# Designing a minibinder against a Post-SET domain-containing protein

The target was a Post-SET domain-containing protein from Alphaproteobacteria, or possibly one domain of it.

Target sequence: MLYSSHRLVSRAGWRWPHFRPDELACRCGGRGCRGAYWHDAEFLDALEALRKEMGRPLRINSGHRCAIWNVVVGGVPNSQRRRIAVDIAFGKHDRRAMVAAAERLGFTGIAKSFLHLDRRETPARWTYPGAEDLS

Starting binder sequence: GSFFKSPSGRKRFVAIYELFKDFVEEKKRKGRTPTNVDALYEYVKKRGYDATAEELEAVAEKYQEQ

This is the structural model for those sequences.
């Protein structure tokens, strides 16, 4: 379910202790949307399981993006705007271990540049254009 | 927004769309990512249009279809 703002999310039924709606919401600063947030319990179950398996905090670099923000930051149309997805910093995590854990936990769309994760119907693996050129 | 339903609304859409496109493509060439969208609103306003969030959302959707 897409909330027009993460502030509308009831915390009474919230079962994901390592995440908050606000960190998964659009970061346009309020001029593109009002902090829109895409709520999906199955996605959050997988993300919570990944956090528990990795044993360290997952730093969310990007969650949902509204249309204006997605274009401004150079995002692709079929990513954080049109499906449940997250970009996570690798930080101090072992990159191979984190990708392998994500695969086992049901993330089917995986980009390894700064770790994009989604649960698309047809599995996909890719590197963002330009990220390969930057490594 | 219903601004697609009138000739003046379509003309306004095209004008805002071209300004939006110019802003986004210039940012890409210079490699700058804004921290929010205020600069976009100011860019368009300086060029004659007090765009609403709905109008900029519509042009952003159109831009991404390209």
């Amino acid at each position: 379910m897409l909330y027009s703002s993460h502030r509308l999310v009831s915390r009474a039924g919230w079962r994901w202790p390592h995440f908050r709606p606000d960190e998964l919401a659009c970061r346009c600063g309020g001029r593109g949307c009002r902090g829109a947030y895409w709520h999906d319990a199955e996605f959050l179950d997988a993300l919570e399981a990944l956090r528990k398996e990795m044993g360290r905090p997952l730093r969310i670099n990007s969650g949902h993006r509204c249309a204006i923000w997605n274009v401004v930051v150079g995002g692709v149309p079929n990513s954080q705007r049109r499906r449940i997805a997250v970009d996570i910093a690798f930080g101090k995590h072992d990159r191979r271990a984190m990708v392998a854990a994500a695969e086992r936990l049901g993330f089917t769309g995986i980009a390894k540049s700064f770790l994009h994760l989604d649960r698309r119907e047809t599995p996909a693996r890719w590197t963002y254009p330009g990220a390969e050129d930057l490594s | 927004g219903s601004f697609f339903k009138s000739p003046s609304g379509r003309k306004r859409f095209v004008a805002i769309y071209e300004l939006f496109k110019d802003f986004v493509e210039e940012k890409k060439r210079k490699g700058r990512t804004p921290t929010n969208v205020d600069a976009l609103y100011e860019y368009v306003k300086k060029r004659g249009y007090d765009a609403t969030a709905e109008e900029l959302e519509a042009v952003a959707e159109k831009y991404q279809e390209q």

All structures and outcomes below are predictions from a structural model, plausible but unverified by experiment.

## Round 1: D38→E and E61→W

D38→E with E61→W was predicted to preserve affinity relative to the template, the best design so far. On binder helix 2, E38 kept the salt bridge to target R31. On helix 3, W61 still lay against target A67 but gave up salt bridges to R81 and R82. A new hydrogen bond from binder Q64 to the target's N78 backbone may have compensated. The starting design remained the template.

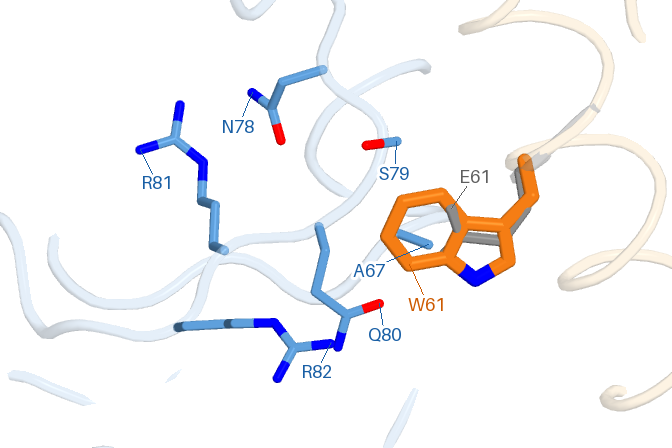
E61→W near target A67, R81 and R82, with the old side chain gray, the new one orange and target residues blue. In every panel, a dashed line is a polar contact in that particular model; the discussion ignores those that don't recur across predictions.

## Round 2: V37→Q and E57→W

With V37→Q and E57→W, predicted binding went down, and the template stayed. Binder V37, on helix 2, had nestled against target R31, I68 and W69, while E57, on helix 3, had rested on I68. The variant could not be placed reliably. A polar amide may have suited that largely hydrophobic site poorly, or tryptophan may have been too bulky.

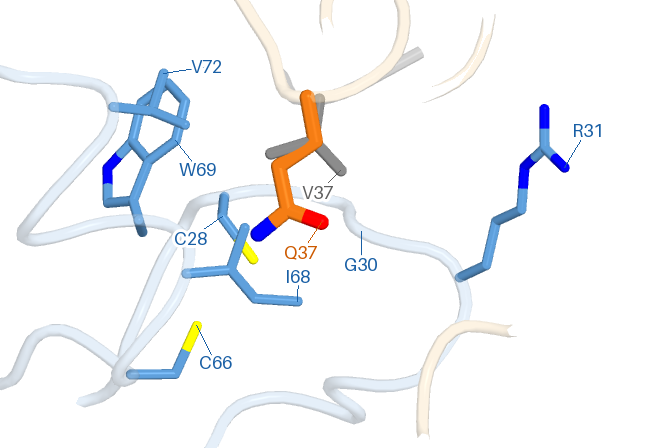
V37→Q with target R31, I68, W69 and V72.

## Round 3: L40→F and E57→Y

L40→F and E57→Y in the binder greatly weakened modelled binding and were discarded. L40, on helix 2, had only grazed target I68 and V72, and E57 had leaned on I68. No dependable binding arrangement emerged. Two added rings might have crowded I68, though either alone could have been responsible.

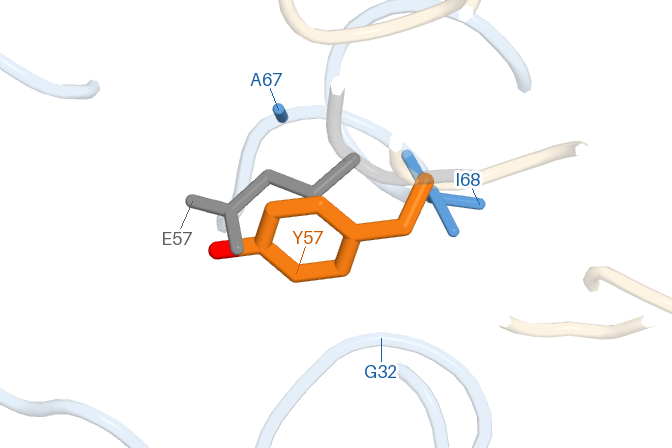
E57→Y with target G32, A67 and I68.

## Round 4: D38→P and Y41→F

Two changes were made to binder helix 2, D38→P and Y41→F. The predicted outcome was a decline, leaving the template in place. Both residues had held target R31: D38 by a salt bridge, Y41 by packing and a hydrogen bond to its backbone. The new pose was uncertain, but proline lacks the charge and phenylalanine the hydroxyl, so both polar links were presumably lost.

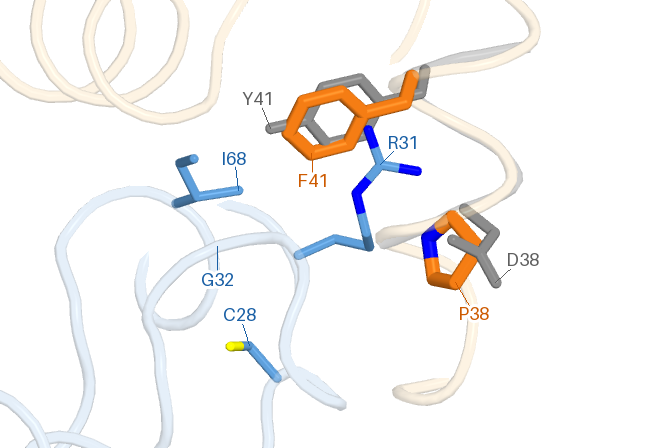
Y41→F and D38→P with target C28, R31, G32 and I68.

## Round 5: E57→T and Q64→M

E57→T with Q64→M, both on binder helix 3, appeared to improve predicted binding. The smaller T57 only brushed target G32, A67 and I68. Q64 had hydrogen-bonded to target N70 and touched V71 and P77. M64 lost that bond but reached A67 and R81 as well as V71 and P77. A flexible, nonpolar chain plausibly fitted this patch better, although the two changes were not separated. Both entered the template.

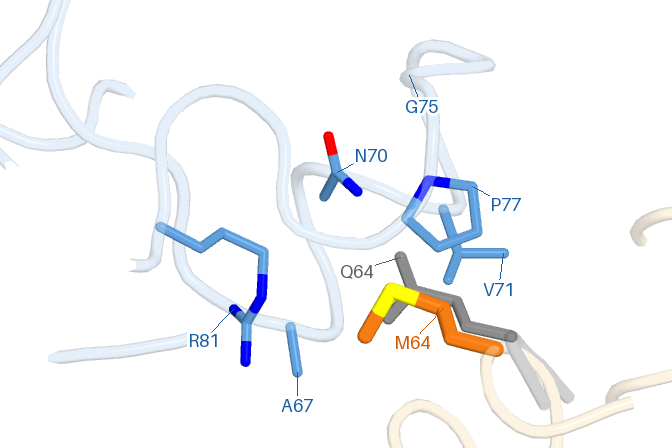
Q64→M with target A67, N70, V71, P77 and R81.

## Round 6: K27→D and L56→Y

K27→D with L56→Y was predicted to leave affinity about level with the template, which was retained. Binder position 27, on helix 1, had no lasting target contact with either charge. On helix 3, Y56 covered target I68 as leucine had. Binder V37 lost I68, while F20 gained it, P34 reached V73, and T35 formed a backbone hydrogen bond with V72. These shifts may have balanced out.

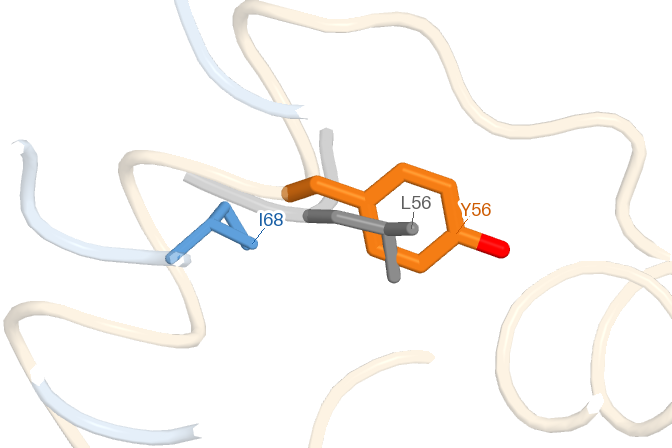
L56→Y beside target I68.

## Round 7: L56→I and E61→L

With L56→I and E61→L on binder helix 3, computed binding fell, and neither was kept. I56 still met target I68, while L61 exchanged the salt bridge to target R81 for contact with A67. The lost charge pair may have mattered, but round 1 had tolerated its loss, so isoleucine's different shape was also a candidate.

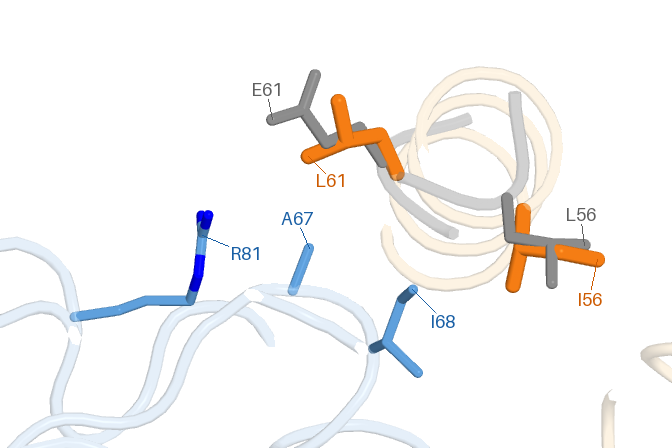
E61→L and L56→I with target A67, I68 and R81.

## Round 8: Y41→E and M64→F

Y41→E and M64→F in the binder sharply weakened predicted binding and were dropped. The model found no trustworthy placement. Glutamate removed the ring that had lain along target R31, and rigid phenylalanine may have been unable to follow methionine's path among target A67, V71, P77 and R81.

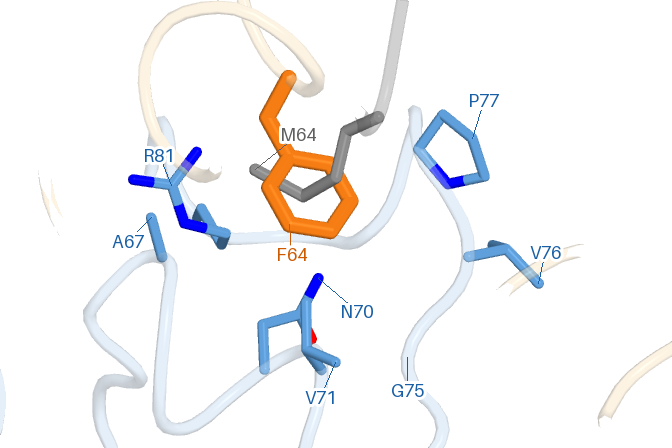
M64→F with target A67, V71, P77 and R81.

## Round 9: D38→A and E61→K

The binder received D38→A and E61→K. The modelled outcome was a decline, so the template stood. A38 scarcely reached target R31, and K61 lay against A67 instead of pairing with R81. Removing both salt bridges, while adding positive charge toward an arginine-rich surface, probably made the electrostatics less favorable.

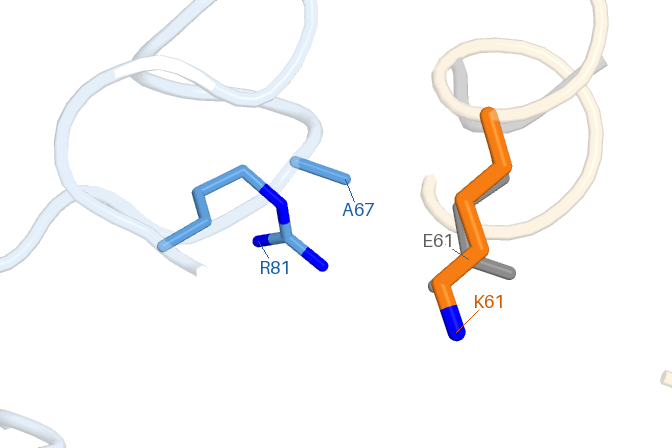
E61→K with target A67 and R81.

## Round 10: K28→R and T35→K

K28→R with T35→K appeared to improve computed binding. At the end of binder helix 1, K28 had made no persistent contact, whereas R28 hydrogen-bonded to the backbone of target V71. Arginine's reach and multiple donors suit a backbone carbonyl. In the following loop, T35 had skimmed target W69, and K35 skimmed both W69 and R27.

Binder T33 also regained contact with target V73, and V37 formed a backbone-to-backbone hydrogen bond with target C28. The gain could not be assigned to one change, and both were carried forward.

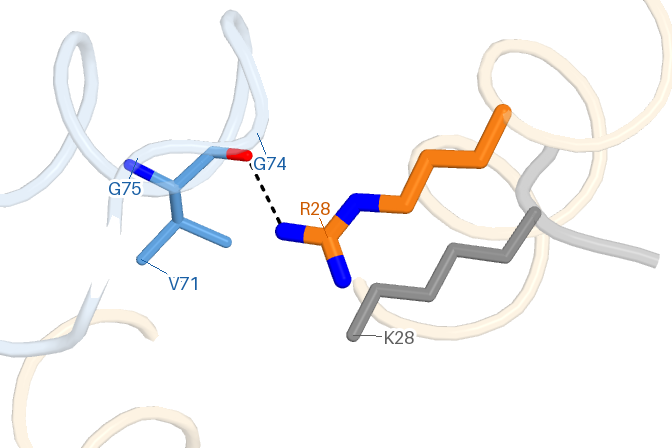
K28→R with target V71, G74 and G75.

## Round 11: V37→Y and A60→M

V37→Y with A60→M was predicted to reduce affinity greatly, and the template was kept. Binder V37 had fitted among target C28, R31, I68 and W69, while A60, on helix 3, had sat against A67 and I68. The variant had no well-defined pose. Enlarging two small, closely packed residues may have held the surfaces apart.

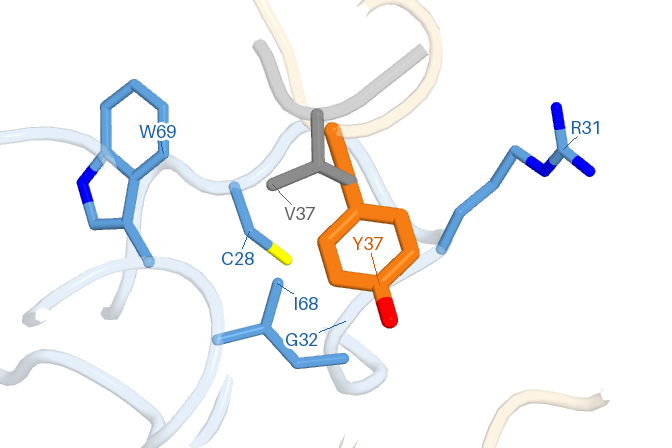
V37→Y, overlaid on the earlier design's pose, with target C28, R31, I68 and W69.

## Round 12: V37→I and L40→R

With V37→I and L40→R on binder helix 2, predicted binding dropped steeply, and both were set aside. The binder's placement again became unreliable. Isoleucine added only one carbon at a seemingly snug site, but arginine put a long, charged chain where leucine had edged target I68 and V72. Either could have disturbed the fit.

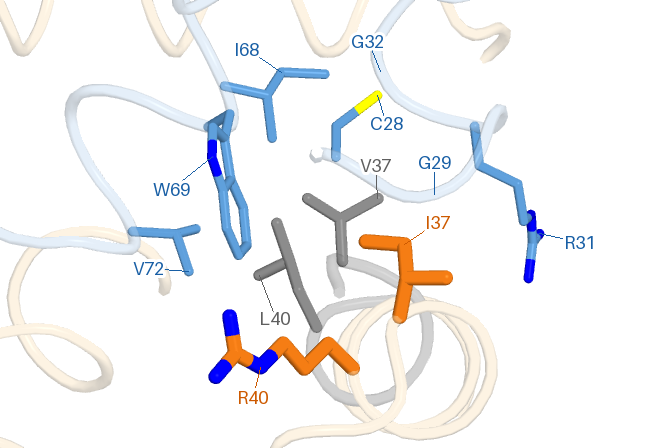
V37→I and L40→R, overlaid on the earlier design's pose, with target C28, R31, I68, W69 and V72.

## Round 13: F20→Y and T57→I

F20→Y and T57→I in the binder severely weakened modelled binding, so the template continued. On helix 1, Y20 kept phenylalanine's contact with target V71 and added a hydrogen bond to its backbone. However, the binder shifted, and I57 met V71 rather than G32, A67 and I68.

Binder V37 and L40 gained target V72, and A60 gained V71, but the V24 contact and R28 hydrogen bond with V71 disappeared, as did T33's contact with V73. The new contacts apparently did not repay those losses.

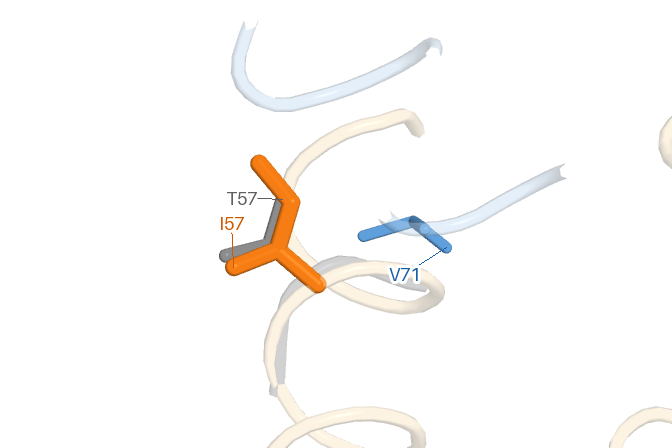
T57→I with target V71, the old binder overlaid on the new pose.

## Round 14: A53→R and L56→I

Binder helix 3 was changed by A53→R and L56→I. The computed outcome was a decline, and the template held. A53 had lightly touched target R31 and I68. R53 pressed against R31 and came close to R34, probably causing repulsion. I56 kept its I68 contact, while binder V37 gained target V72 but lost its backbone bond to C28. As in round 7, isoleucine's own contribution was unresolved.

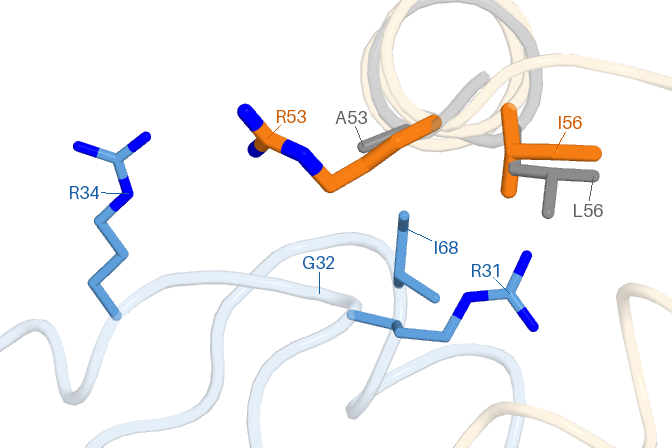
A53→R and L56→I with target R31, R34 and I68.

## Round 15: Y41→Q and A60→W

Y41→Q with A60→W appeared to impair predicted binding greatly and was not adopted. No credible docked arrangement was found. Glutamine can hydrogen-bond but offers no ring to lay along target R31, and tryptophan probably needed far more room than alanine had occupied against target A67 and I68.

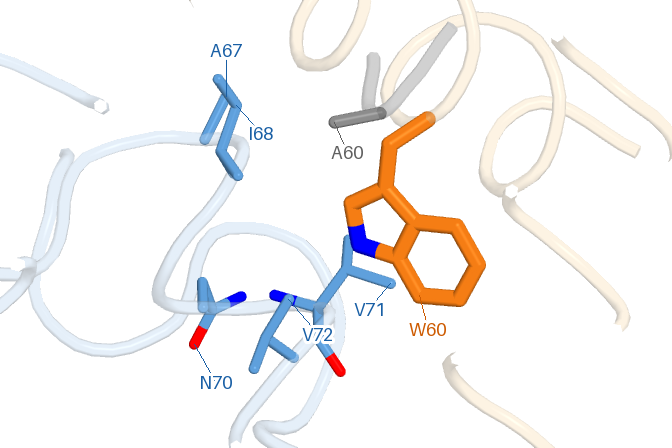
A60→W, overlaid on the earlier design's pose, with target A67, I68 and V71.

## Round 16: Y41→E and L56→R

Y41→E with L56→R was predicted to reduce affinity sharply, leaving the template unchanged. Binder E41 still touched target R31 and formed a salt bridge with it, but tyrosine's bond to the R31 backbone was gone, as was V37's to C28. R56 brought a charged chain onto hydrophobic target I68. The new salt bridge evidently could not offset the combined costs.

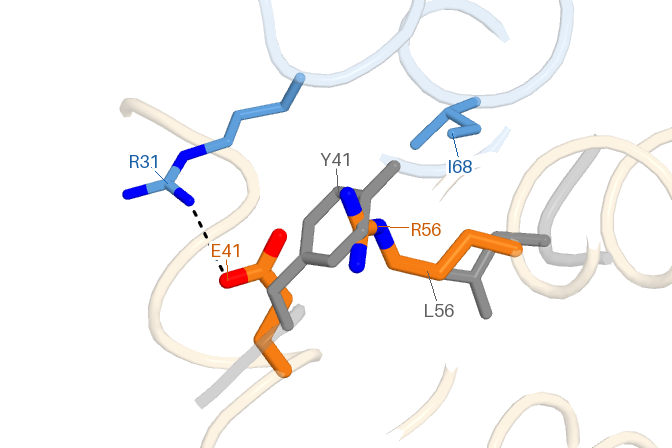
Y41→E and L56→R with target R31 and I68.

## Round 17: P34→I and M64→Q

With P34→I and M64→Q, modelled binding went down, and neither was retained. In the binder loop, I34 touched target V72 as proline had. Q64 recovered its hydrogen bond to target N70 and kept V71 and P77, but lost A67 and R81. The R28 bond to target V71 and T33's contact with V73 also vanished. Reduced packing at 64, a less rigid loop, or both could explain the result.

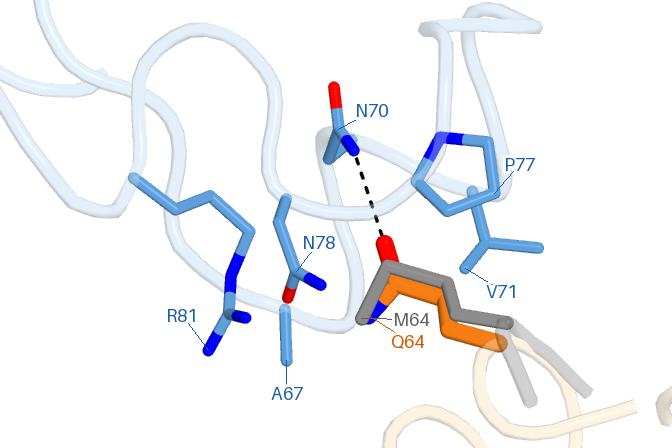
M64→Q with target A67, N70, V71, P77 and R81.

## Round 18: Y63→V and M64→T

Y63→V and M64→T on binder helix 3 weakened predicted binding and were not taken forward. V63 still met target V71, but T64 reached only P77, and binder R28 lost its bond to the V71 backbone. Binder F20 gained target I68 and V72, and F23 gained V72, apparently too little to make up for the shortened side chains.

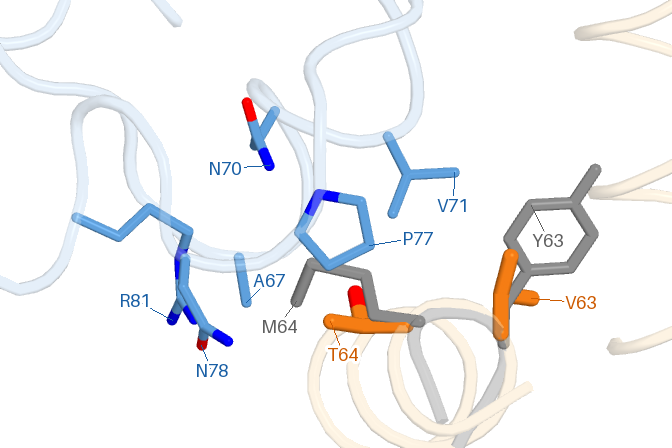
M64→T and Y63→V with target A67, V71, P77 and R81.

## The final design and what the target wants

The best design came from round 10 and carried K28→R, T35→K, E57→T and Q64→M. Its interface was modelled with confidence, and it was predicted to bind far better than the starting design.

Final binder sequence: GSFFKSPSGRKRFVAIYELFKDFVEEKRRKGRTPKNVDALYEYVKKRGYDATAEELTAVAEKYMEQ

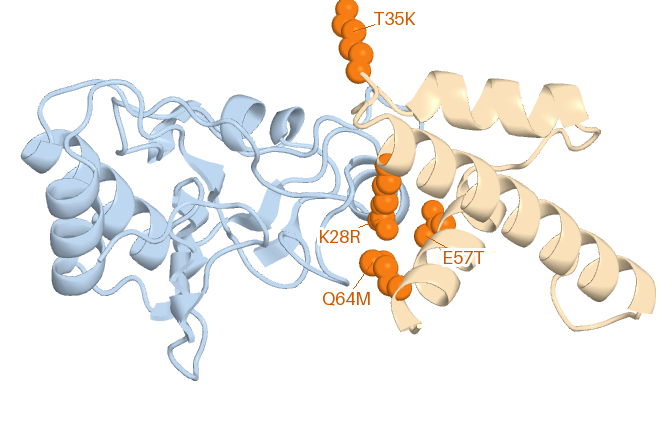
The whole final complex, with the target pale blue, the binder pale orange and side chains that differ from the start as orange spheres.

Because changes came in pairs, preferences at individual positions remained inferences. The predictions favored nonpolar coverage of the target helix spanning A67 to V73. Binder F20, V24 and Y63 surrounded V71, P34 and T33 covered V72 and V73, and L56 met I68, where tyrosine was also tolerated. Small residues suited the close approaches: valine at 37, alanine at 60 and threonine at 57. At 64, long, flexible methionine was favored for spanning target A67, V71, P77 and R81.

The favored polar links went to the target's backbone: binder R28 to V71, the V37 backbone to C28, and Y41 to R31. Every variant replacing Y41 fared worse, suggesting value in both its ring and its hydroxyl. Acids at 38 and 61 were reasonable to keep, though neither salt bridge featured in the final modelled interface.

The predictions argued against extra bulk at binder positions 37, 40, 57 and 60, against shorter or aromatic residues at 64, and against positive charge at 40, 53, 56 and 61, facing the target's hydrophobic helix and nearby arginines.